Target, a GNAT-family acetyltransferase from Lactobacillales: MREKLKHAYQTERLVLAPVTIDDAPDMFEYASNPENAYYVFETNKTLEDTKDIIQKIFIENGLGKFGIFLNEKLIGTIYFLNLDDRNKSAELSYVLNKKFEGHGYATEAAIKLRDIFFTELEGERLYARHTFDNLKSMNLIARIGMKIEGTLRKSYCFHGRQVDLAIWSMTRDDL

Starting design, a 78-residue minibinder: SWYAEIADRNLAFIREAKAAGLTLDEGLAEFRRRNGLPSEAEAEALDDDRTDFVFAAFVALFQAPDDPDLFEGLRSVR

Here is the predicted structure of the unmutated complex.
């Protein structure tokens, strides 16, 4: 299972591959934009902030975490969180450079990772959470075939407010 | 807000669509037509917040039309 999470995968237009320190300038482009970071992570102030994130999150804890590459440019990341080998479940999460929105890239990447999870990783349950005003994430989650499971009431402290999360899931049988 | 109005219209229409035996895809297409909203192809090309909401909210409410926390969450979008 876990050895396959270190491979590069190809889609129609994209390569999903591990992130390296050399990708920091491309990541900094969107990670330093507050509108891009709003739902996902703390805005990076310097290129060194981005290099630190790559080192700690994508290299040292890089299992199941992929860069989204378009023509060798890193345009976002997509990854499994909360990988649970015993229960064969994971959470799907992503961020896309806003300059590359509107082309179906995030959906294309998410479909590939969904398919890898249920086939090559023998996963059983894939889920995702989002705040209700995160319309891009809600749309992607619905588009890849997840079903609404419910509302996690006041489960998330988001920009100083306690907000609800929607939770969606799909199982191997939904494919 | 526009989003709250769309959520209200979604829920009312979904009850009608299910009574008429429409699938999710058939219902969404009819909802778009009836409300003068972009078609599926037009919505994919636009990829904006409003077209994203129309699709995702319809999917969610079609699956769980009697979930009040879901409905209120969708209506709270600004």
């Amino acid at each position: 299972m876990r050895e396959k999470l270190k491979h590069a995968y190809q889609t129609e237009r994209l390569v999903l591959a591990p992130v390296t320190i050399d990708d920091a300038p491309d990541m900094f482009e969107y990670a330093s934009n507050p509108e891009n970071a709003y739902y996902v992570f703390e805005t990076n102030k310097t290129l060194e902030d981005t290099k630190d994130i790559i080192q700690k999150i994508f290299i040292e804890n890089g299992l199941g975490k992929f860069g989204i590459f378009l023509n060798e440019k890193l345009i976002g990341t997509i990854y499994f969180l909360n990988l649970d080998d015993r229960n064969k479940s994971a959470e799907l999460s992503y961020v896309l450079n806003k300059k590359f929105e509107g082309h179906g890239y995030a959906t294309e990447a998410a479909i590939k990772l969904r398919d890898i999870f249920f086939t090559e990783l023998e996963g059983e349950r894939l889920y995702a959470r989002h705040t209700f005003d995160n319309l891009k994430s809600m749309n992607l989650i619905a588009r890849i075939g997840m079903k609404i499971e419910g509302t996690l009431r006041k489960s998330y402290c988001f920009h100083g407010r306690q907000v609800d999360l929607a939770i969606w899931s799909m199982t191997r049988d939904d494919l | 807000s526009w989003y709250a109005e769309i959520a209200d219209r979604n829920l009312a229409f979904i009850r009608e669509a299910k009574a008429a035996g429409l699938t999710l895809d058939e219902g969404l297409a009819e909802f778009r037509r009836r409300n003068g909203l972009p078609s599926e192809a037009e919505a994919e090309a636009l990829d904006d917040d409003r077209t994203d909401f129309v699709f995702a909210a319809f999917v969610a409410l079609f699956q769980a039309p009697d979930d009040p926390d879901l409905f209120e969450g969708l209506r709270s979008v600004r």

The site spans a target helix bearing L135, K136, M138, N139, A142 and R143, strands bearing K147, I148, T151 and W168, and loop residues including G102, F132 and R153. Residues numbered above 100 are the target's, and all others are the binder's. Every structure and change in binding described here is computed, not measured.

Problem: In the starting design, D49 in helix 4 rests on L135, A64 in a loop grazes I148, and L70 in helix 5 lies against F132 and I148. What does D49N+A64V+L70V do?

Solution: It is strongly disfavored by the calculation, which finds no reliable binding arrangement. Shortening L70 may weaken a hydrophobic contact, but the three substitutions cannot be judged separately.

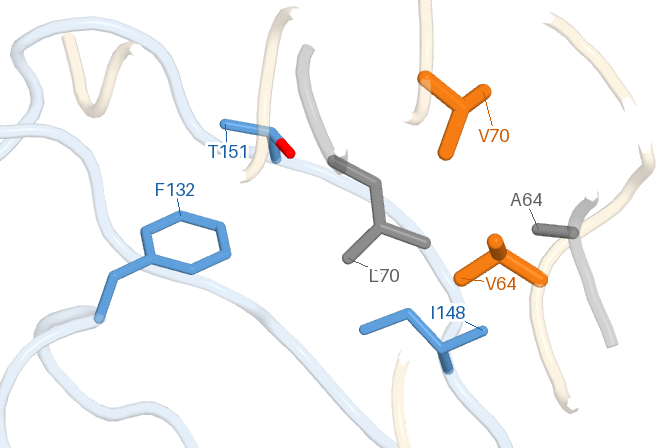
L70V and A64V on the earlier pose near F132, I148 and T151, with old side chains gray, new ones orange and target residues blue. Here and below, any dashes link polar atoms that lie close in one sampled model; the description keeps to bonds found in a majority of the models.

Problem: A60 in helix 4 touches W168. How does A60M fare?

Solution: Predicted affinity is essentially unchanged, and the starting design remains the current lead. Methionine reaches F132, M138 and I148 as well as W168. There seems to be room here, but filling it brings no evident reward.

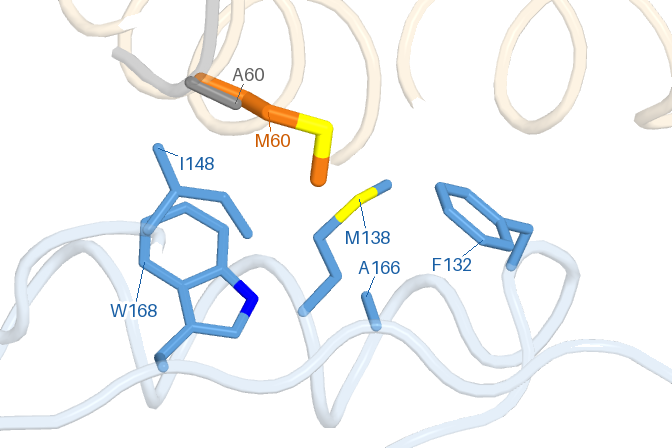
A60M among F132, M138, I148 and W168.

Problem: D69 in helix 5 lies against T151 and R153. What follows from D69E?

Solution: The predicted effect is neutral, so D69 stays. The longer glutamate keeps both contacts and forms a salt bridge with R153. Water competes for surface charges, which may be why the pairing adds so little.

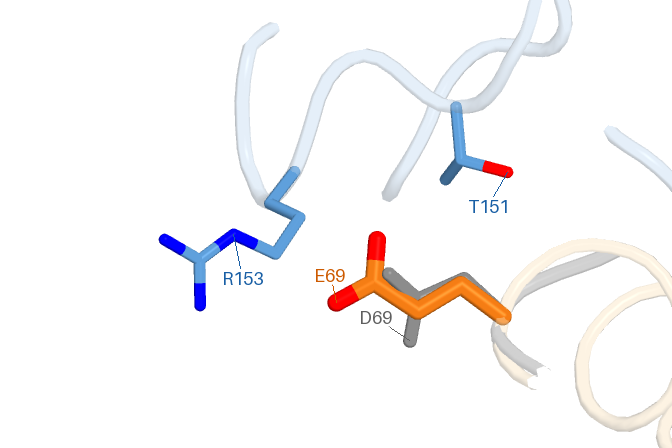
D69E beside T151 and R153.

Problem: E44 in helix 3 forms a salt bridge with R143, L70 meets F132 and I148, and V77 in the terminal loop touches L135. What about E44D+L70Y+V77I?

Solution: Predicted affinity is much lower. D44 keeps the bridge, Y70 keeps the same neighbors, and I77 shifts from L135 to F132. Such similar contacts leave the loss largely unexplained.

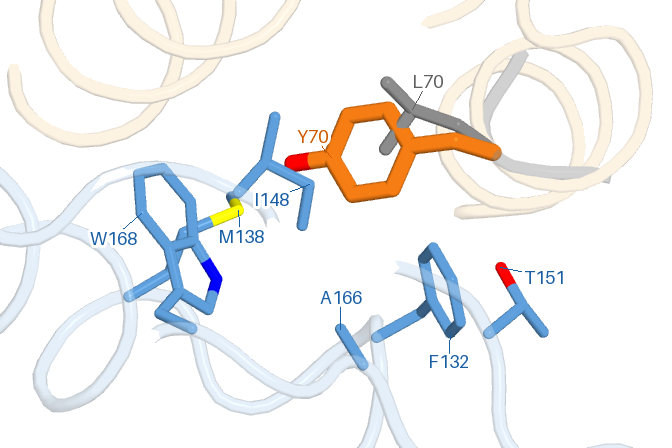
L70Y near F132, M138, I148 and W168.

Problem: Along helix 4, D49 contacts L135, A56 contacts M138 and A60 contacts W168. What is the effect of D49T+A56I+A60L?

Solution: The variant is predicted to destabilize the complex substantially. I56 adds N139 and L60 adds I148, but T49 only skims L135. Elsewhere, Y3 leaves L135, D52 stops packing against N139, and D47 loses its hydrogen bond to the G102 backbone. Added bulk may be pushing the binder out of its seat.

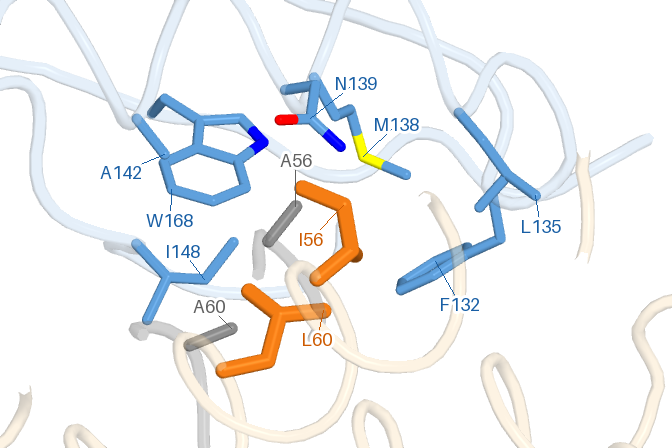
A56I and A60L facing M138, N139, I148 and W168.

Problem: E44 pairs with R143 and A56 rests on M138. D52, in helix 4, touches L135, forms a salt bridge with K136 and shares a backbone hydrogen bond with N139. How does E44R+D52N+A56G compare?

Solution: It is favored by the calculation and becomes the current lead. N52 gives up the K136 bridge but hydrogen-bonds to N139, while G56 makes only glancing contacts. R44 lies against R143 despite their like charges, R32 is also close, and E40 takes over the salt bridge. Removing the methyl group at 56 may let the helix settle more comfortably, though no single substitution can be credited.

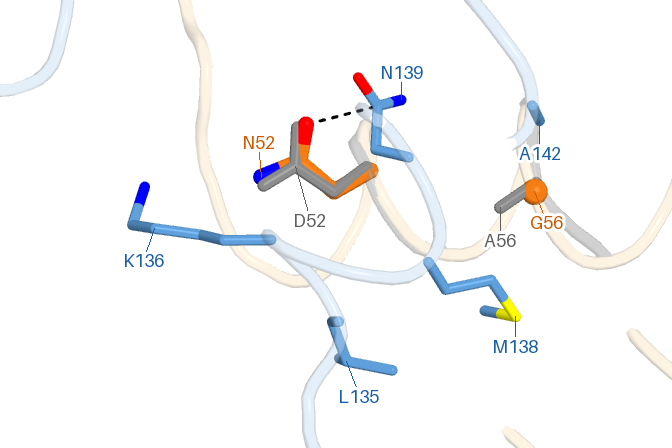
D52N and A56G opposite L135, K136, M138 and N139.

Problem: Y3 in helix 1 leans on L135, D67 in a loop brushes G150, and L74 in helix 5 contacts F132 and M138. What happens with Y3L+D67V+L74V?

Solution: The predicted effect is strongly negative, and no dependable pose emerges. Two side chains that cover hydrophobic target residues shrink at once, a plausible cause, although D67V may also contribute.

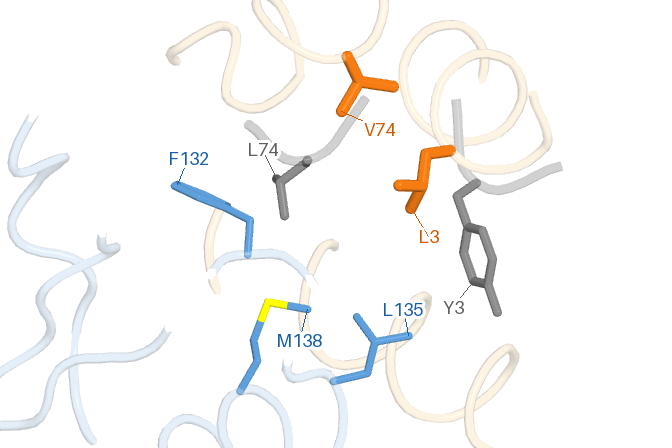
L74V and Y3L on the earlier pose, near F132, L135 and M138.

Problem: The loop residue D47 hydrogen-bonds to the G102 backbone and forms a salt bridge and a backbone hydrogen bond with K136. N52 contacts L135 and N139, and G56 grazes M138, N139, A142 and W168. What does D47Y+N52H+G56F do?

Solution: Predicted affinity falls sharply, and the binder docks differently. Y47 moves to D133, F158, R161 and V163, H52 meets F132 and D133, and F56 lodges among residues including M138, I148 and W168. The rings probably do not fit the original arrangement, and their new contacts seem a poor trade for those of D47.

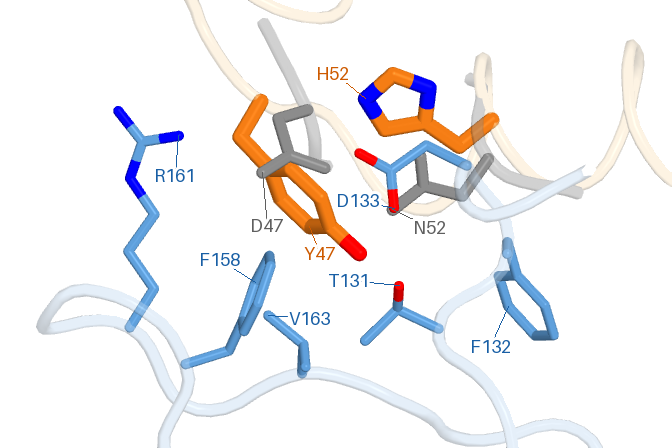
D47Y and N52H, with the two binders superimposed, near F132, D133, F158 and R161.

Problem: F55 in helix 4 lies across N139, A142 and R143. What comes of F55Y?

Solution: The calculation shows no clear preference, and F55 is kept. Tyrosine touches the same three residues, suggesting that the ring supplies the contact and the hydroxyl adds little.

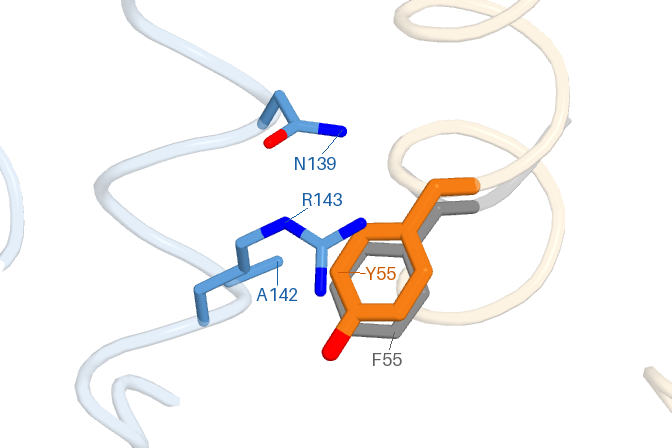
F55Y against N139, A142 and R143.

Problem: A60 still touches W168 in the current lead. How does A60L fare by itself?

Solution: Predicted affinity stays about level, so alanine remains. Leucine adds I148 and L70 gains G150, while L74 loses F132. As with methionine, a larger hydrophobic residue appears tolerated without being needed.

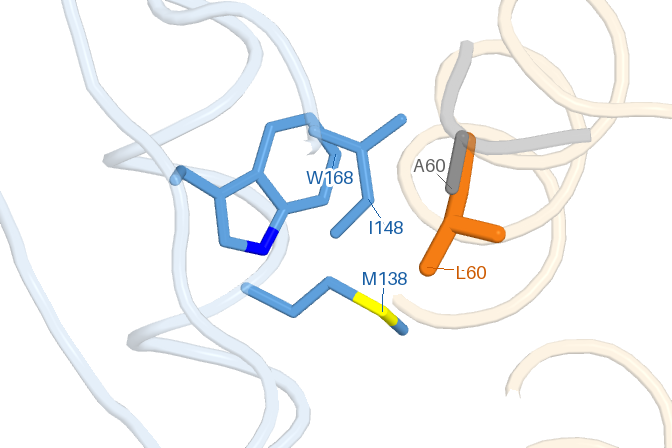
A60L beside M138, I148 and W168.

Problem: D47 engages G102 and K136, G73 in helix 5 skims F132, and V77 touches L135. What is the effect of D47S+G73P+V77A?

Solution: The calculation heavily disfavors it and cannot place the binder with confidence. Serine cannot form a salt bridge, proline tends to disrupt helices, and alanine offers less hydrophobic surface. Any of these could be responsible.

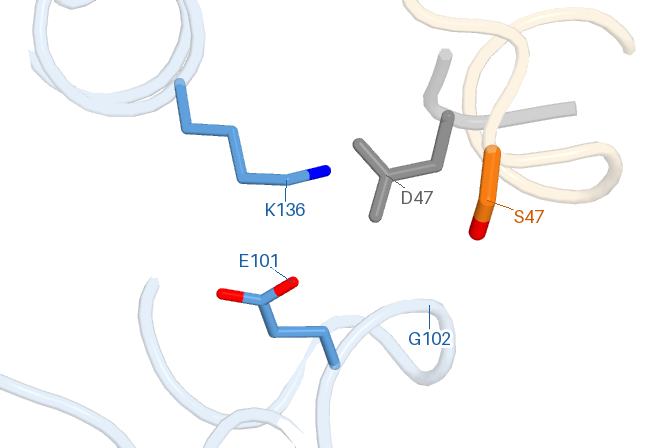
D47S on the earlier pose, near E101, G102 and K136.

Problem: Y3 rests on L135 and F55 on N139, A142 and R143. Q63 in helix 4 lies along K147 and I148, hydrogen-bonding to the I148 backbone. What about Y3F+F55M+Q63L?

Solution: A large destabilization is predicted, with no trustworthy pose. Leucine's side chain cannot hydrogen-bond to the target strand, which may matter, but the ring at 55 and the hydroxyl at 3 disappear too.

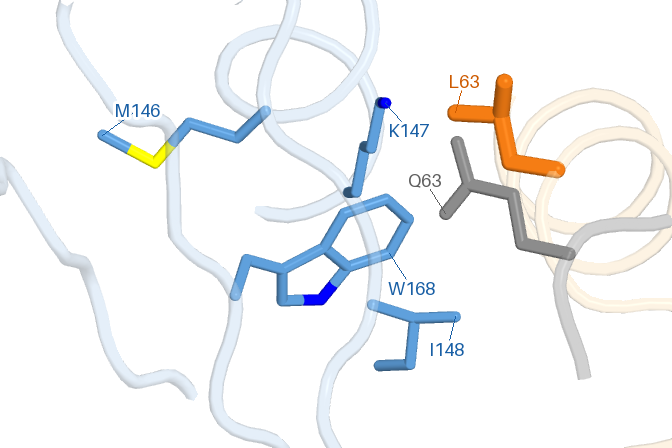
Q63L near M146, K147, I148 and W168.

Problem: F55 covers N139, A142 and R143, A64 grazes I148, and L70 contacts F132 and I148. How does F55L+A64V+L70A compare?

Solution: Predicted affinity is far lower, and the binder's placement is uncertain. Smaller side chains at 55 and 70 may leave hydrophobic surface uncovered. This variant shares A64V with the first, however, so that substitution is also a suspect.

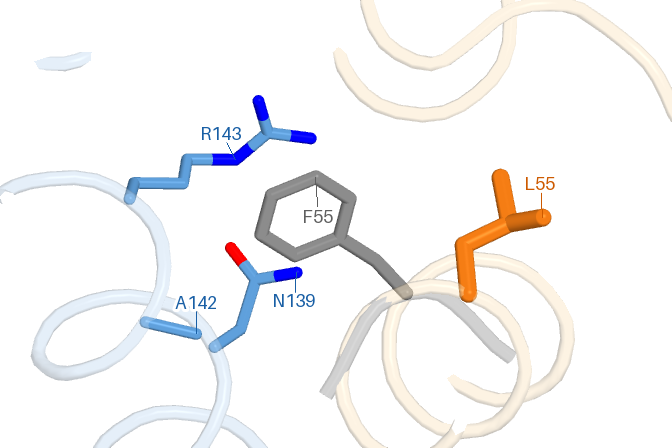
F55L on the earlier pose, beside N139, A142 and R143.

Problem: The only target residue Y3 touches is L135. What does Y3I do?

Solution: The predicted effect is negative and large. Isoleucine makes no lasting contact with the target, and V77 slips from L135 to D133, although F53 regains a contact with M138. The shorter, branched side chain apparently lacks tyrosine's reach, and hydrophobicity alone does not make up for it.

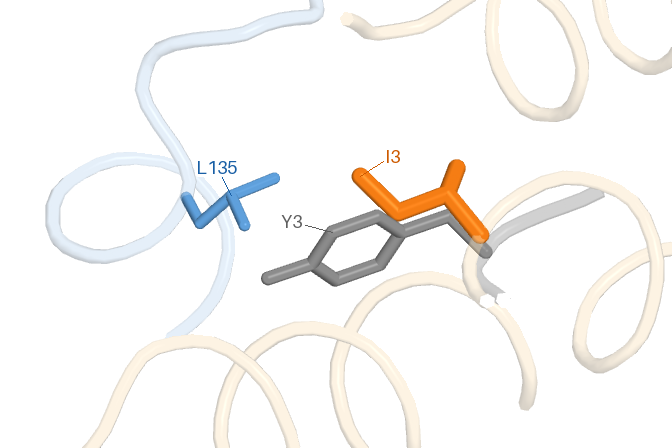
Y3I near L135.

Problem: E40 in helix 3 forms a salt bridge with R143. What follows from E40D?

Solution: It is predicted to stabilize the complex, and this variant becomes the current lead. Aspartate keeps the same bridge, so the contacts do not explain the gain. Possibly a shorter side chain gives up less freedom of movement when it pairs with arginine.

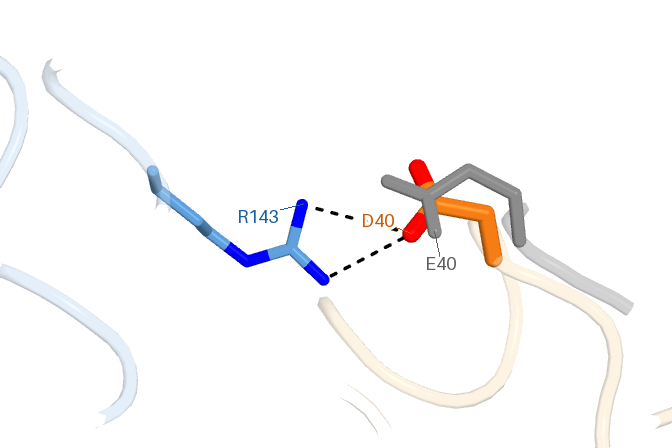
E40D beside R143.

Problem: In the current lead, F55 contacts A142 and R143. How does F55Y fare in this setting?

Solution: Predicted affinity hardly moves, and the substitution is not carried forward. Tyrosine keeps both contacts, so the two rings again look interchangeable.

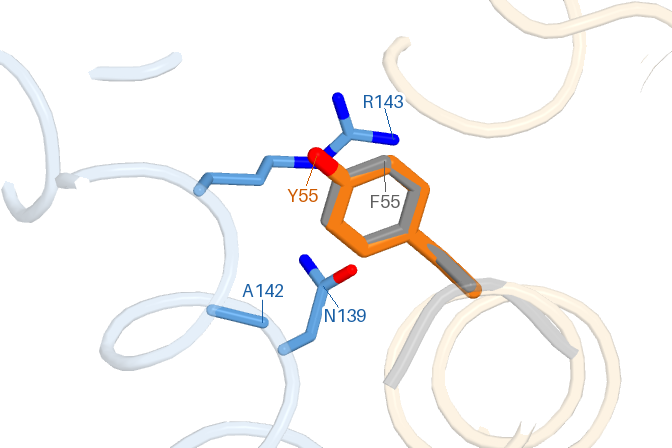
F55Y near N139, A142 and R143.

Problem: D40 pairs with R143, N52 touches L135 and hydrogen-bonds to N139, and G56 brushes M138, A142 and W168. What happens with D40E+N52D+G56A, which restores three starting residues?

Solution: It is strongly disfavored by the calculation. D52 recovers the K136 bridge and A56 meets M138, but the N139 hydrogen bond is gone, E40 has no stable partner, and R44 no longer lies against R143. Since E44R is the only substitution left, it seems insufficient alone to account for the current lead's predicted advantage.

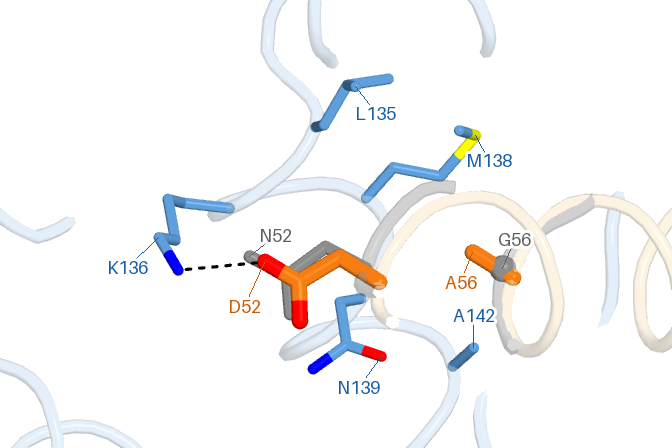
N52D and G56A opposite L135, K136, M138 and N139.

Problem: In helix 4, F55 contacts A142 and R143, A57 skims M138, and F62 has no consistent target contact. What is the effect of F55Y+A57S+F62W?

Solution: The predicted effect is negligible, and the current lead stands. All three positions keep much the same relation to the target, probably because the substitutions are conservative and two lie at or beyond the edge of the interface.

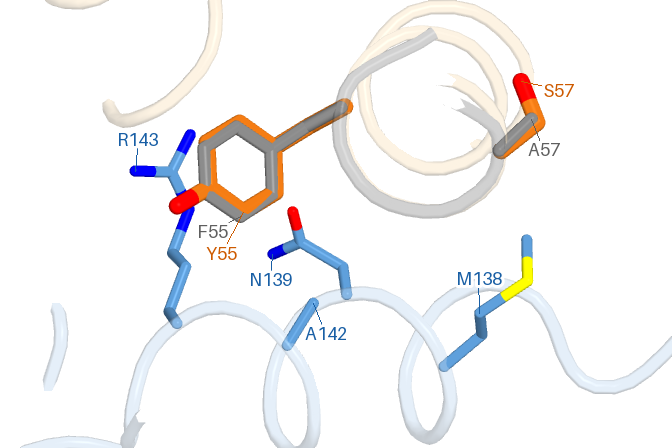
F55Y and A57S near M138, N139, A142 and R143.

The best design overall carries E40D+E44R+D52N+A56G. Its modelled interface is confident, and its predicted affinity is much higher than that of the starting design.

Final sequence: SWYAEIADRNLAFIREAKAAGLTLDEGLAEFRRRNGLPSDAEARALDDDRTNFVFGAFVALFQAPDDPDLFEGLRSVR

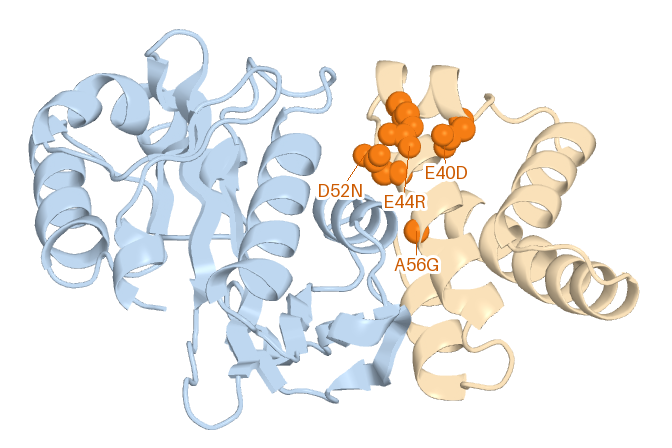
The final complex, with the target pale blue, the binder pale orange and side chains that differ from the start as orange spheres.

The predictions favor a binder that covers the target's hydrophobic surface: Y3, F53 and V77 around L135, L74 on F132 and M138, and V59, A60 and L70 over W168 and I148. Tyrosine at 3 has the most direct support, since isoleucine there is enough to cause a large predicted loss. Position 55 accepts either phenylalanine or tyrosine against A142 and R143, and enlarging A60 brings no predicted gain.

Among the polar contacts, the calculations prefer aspartate to glutamate at 40, opposite R143. They also favor neutral N52 facing N139, tiny G56 and R44, though only as a group. The best design retains D47 against G102 and K136, and Q63 against the I148 backbone. Bulk at 56, shorter side chains at 70 or 74, and replacement of D47 or Q63 are best avoided, with the caveat that each was disfavored only alongside other substitutions. An extra contact or salt bridge does not by itself raise predicted affinity.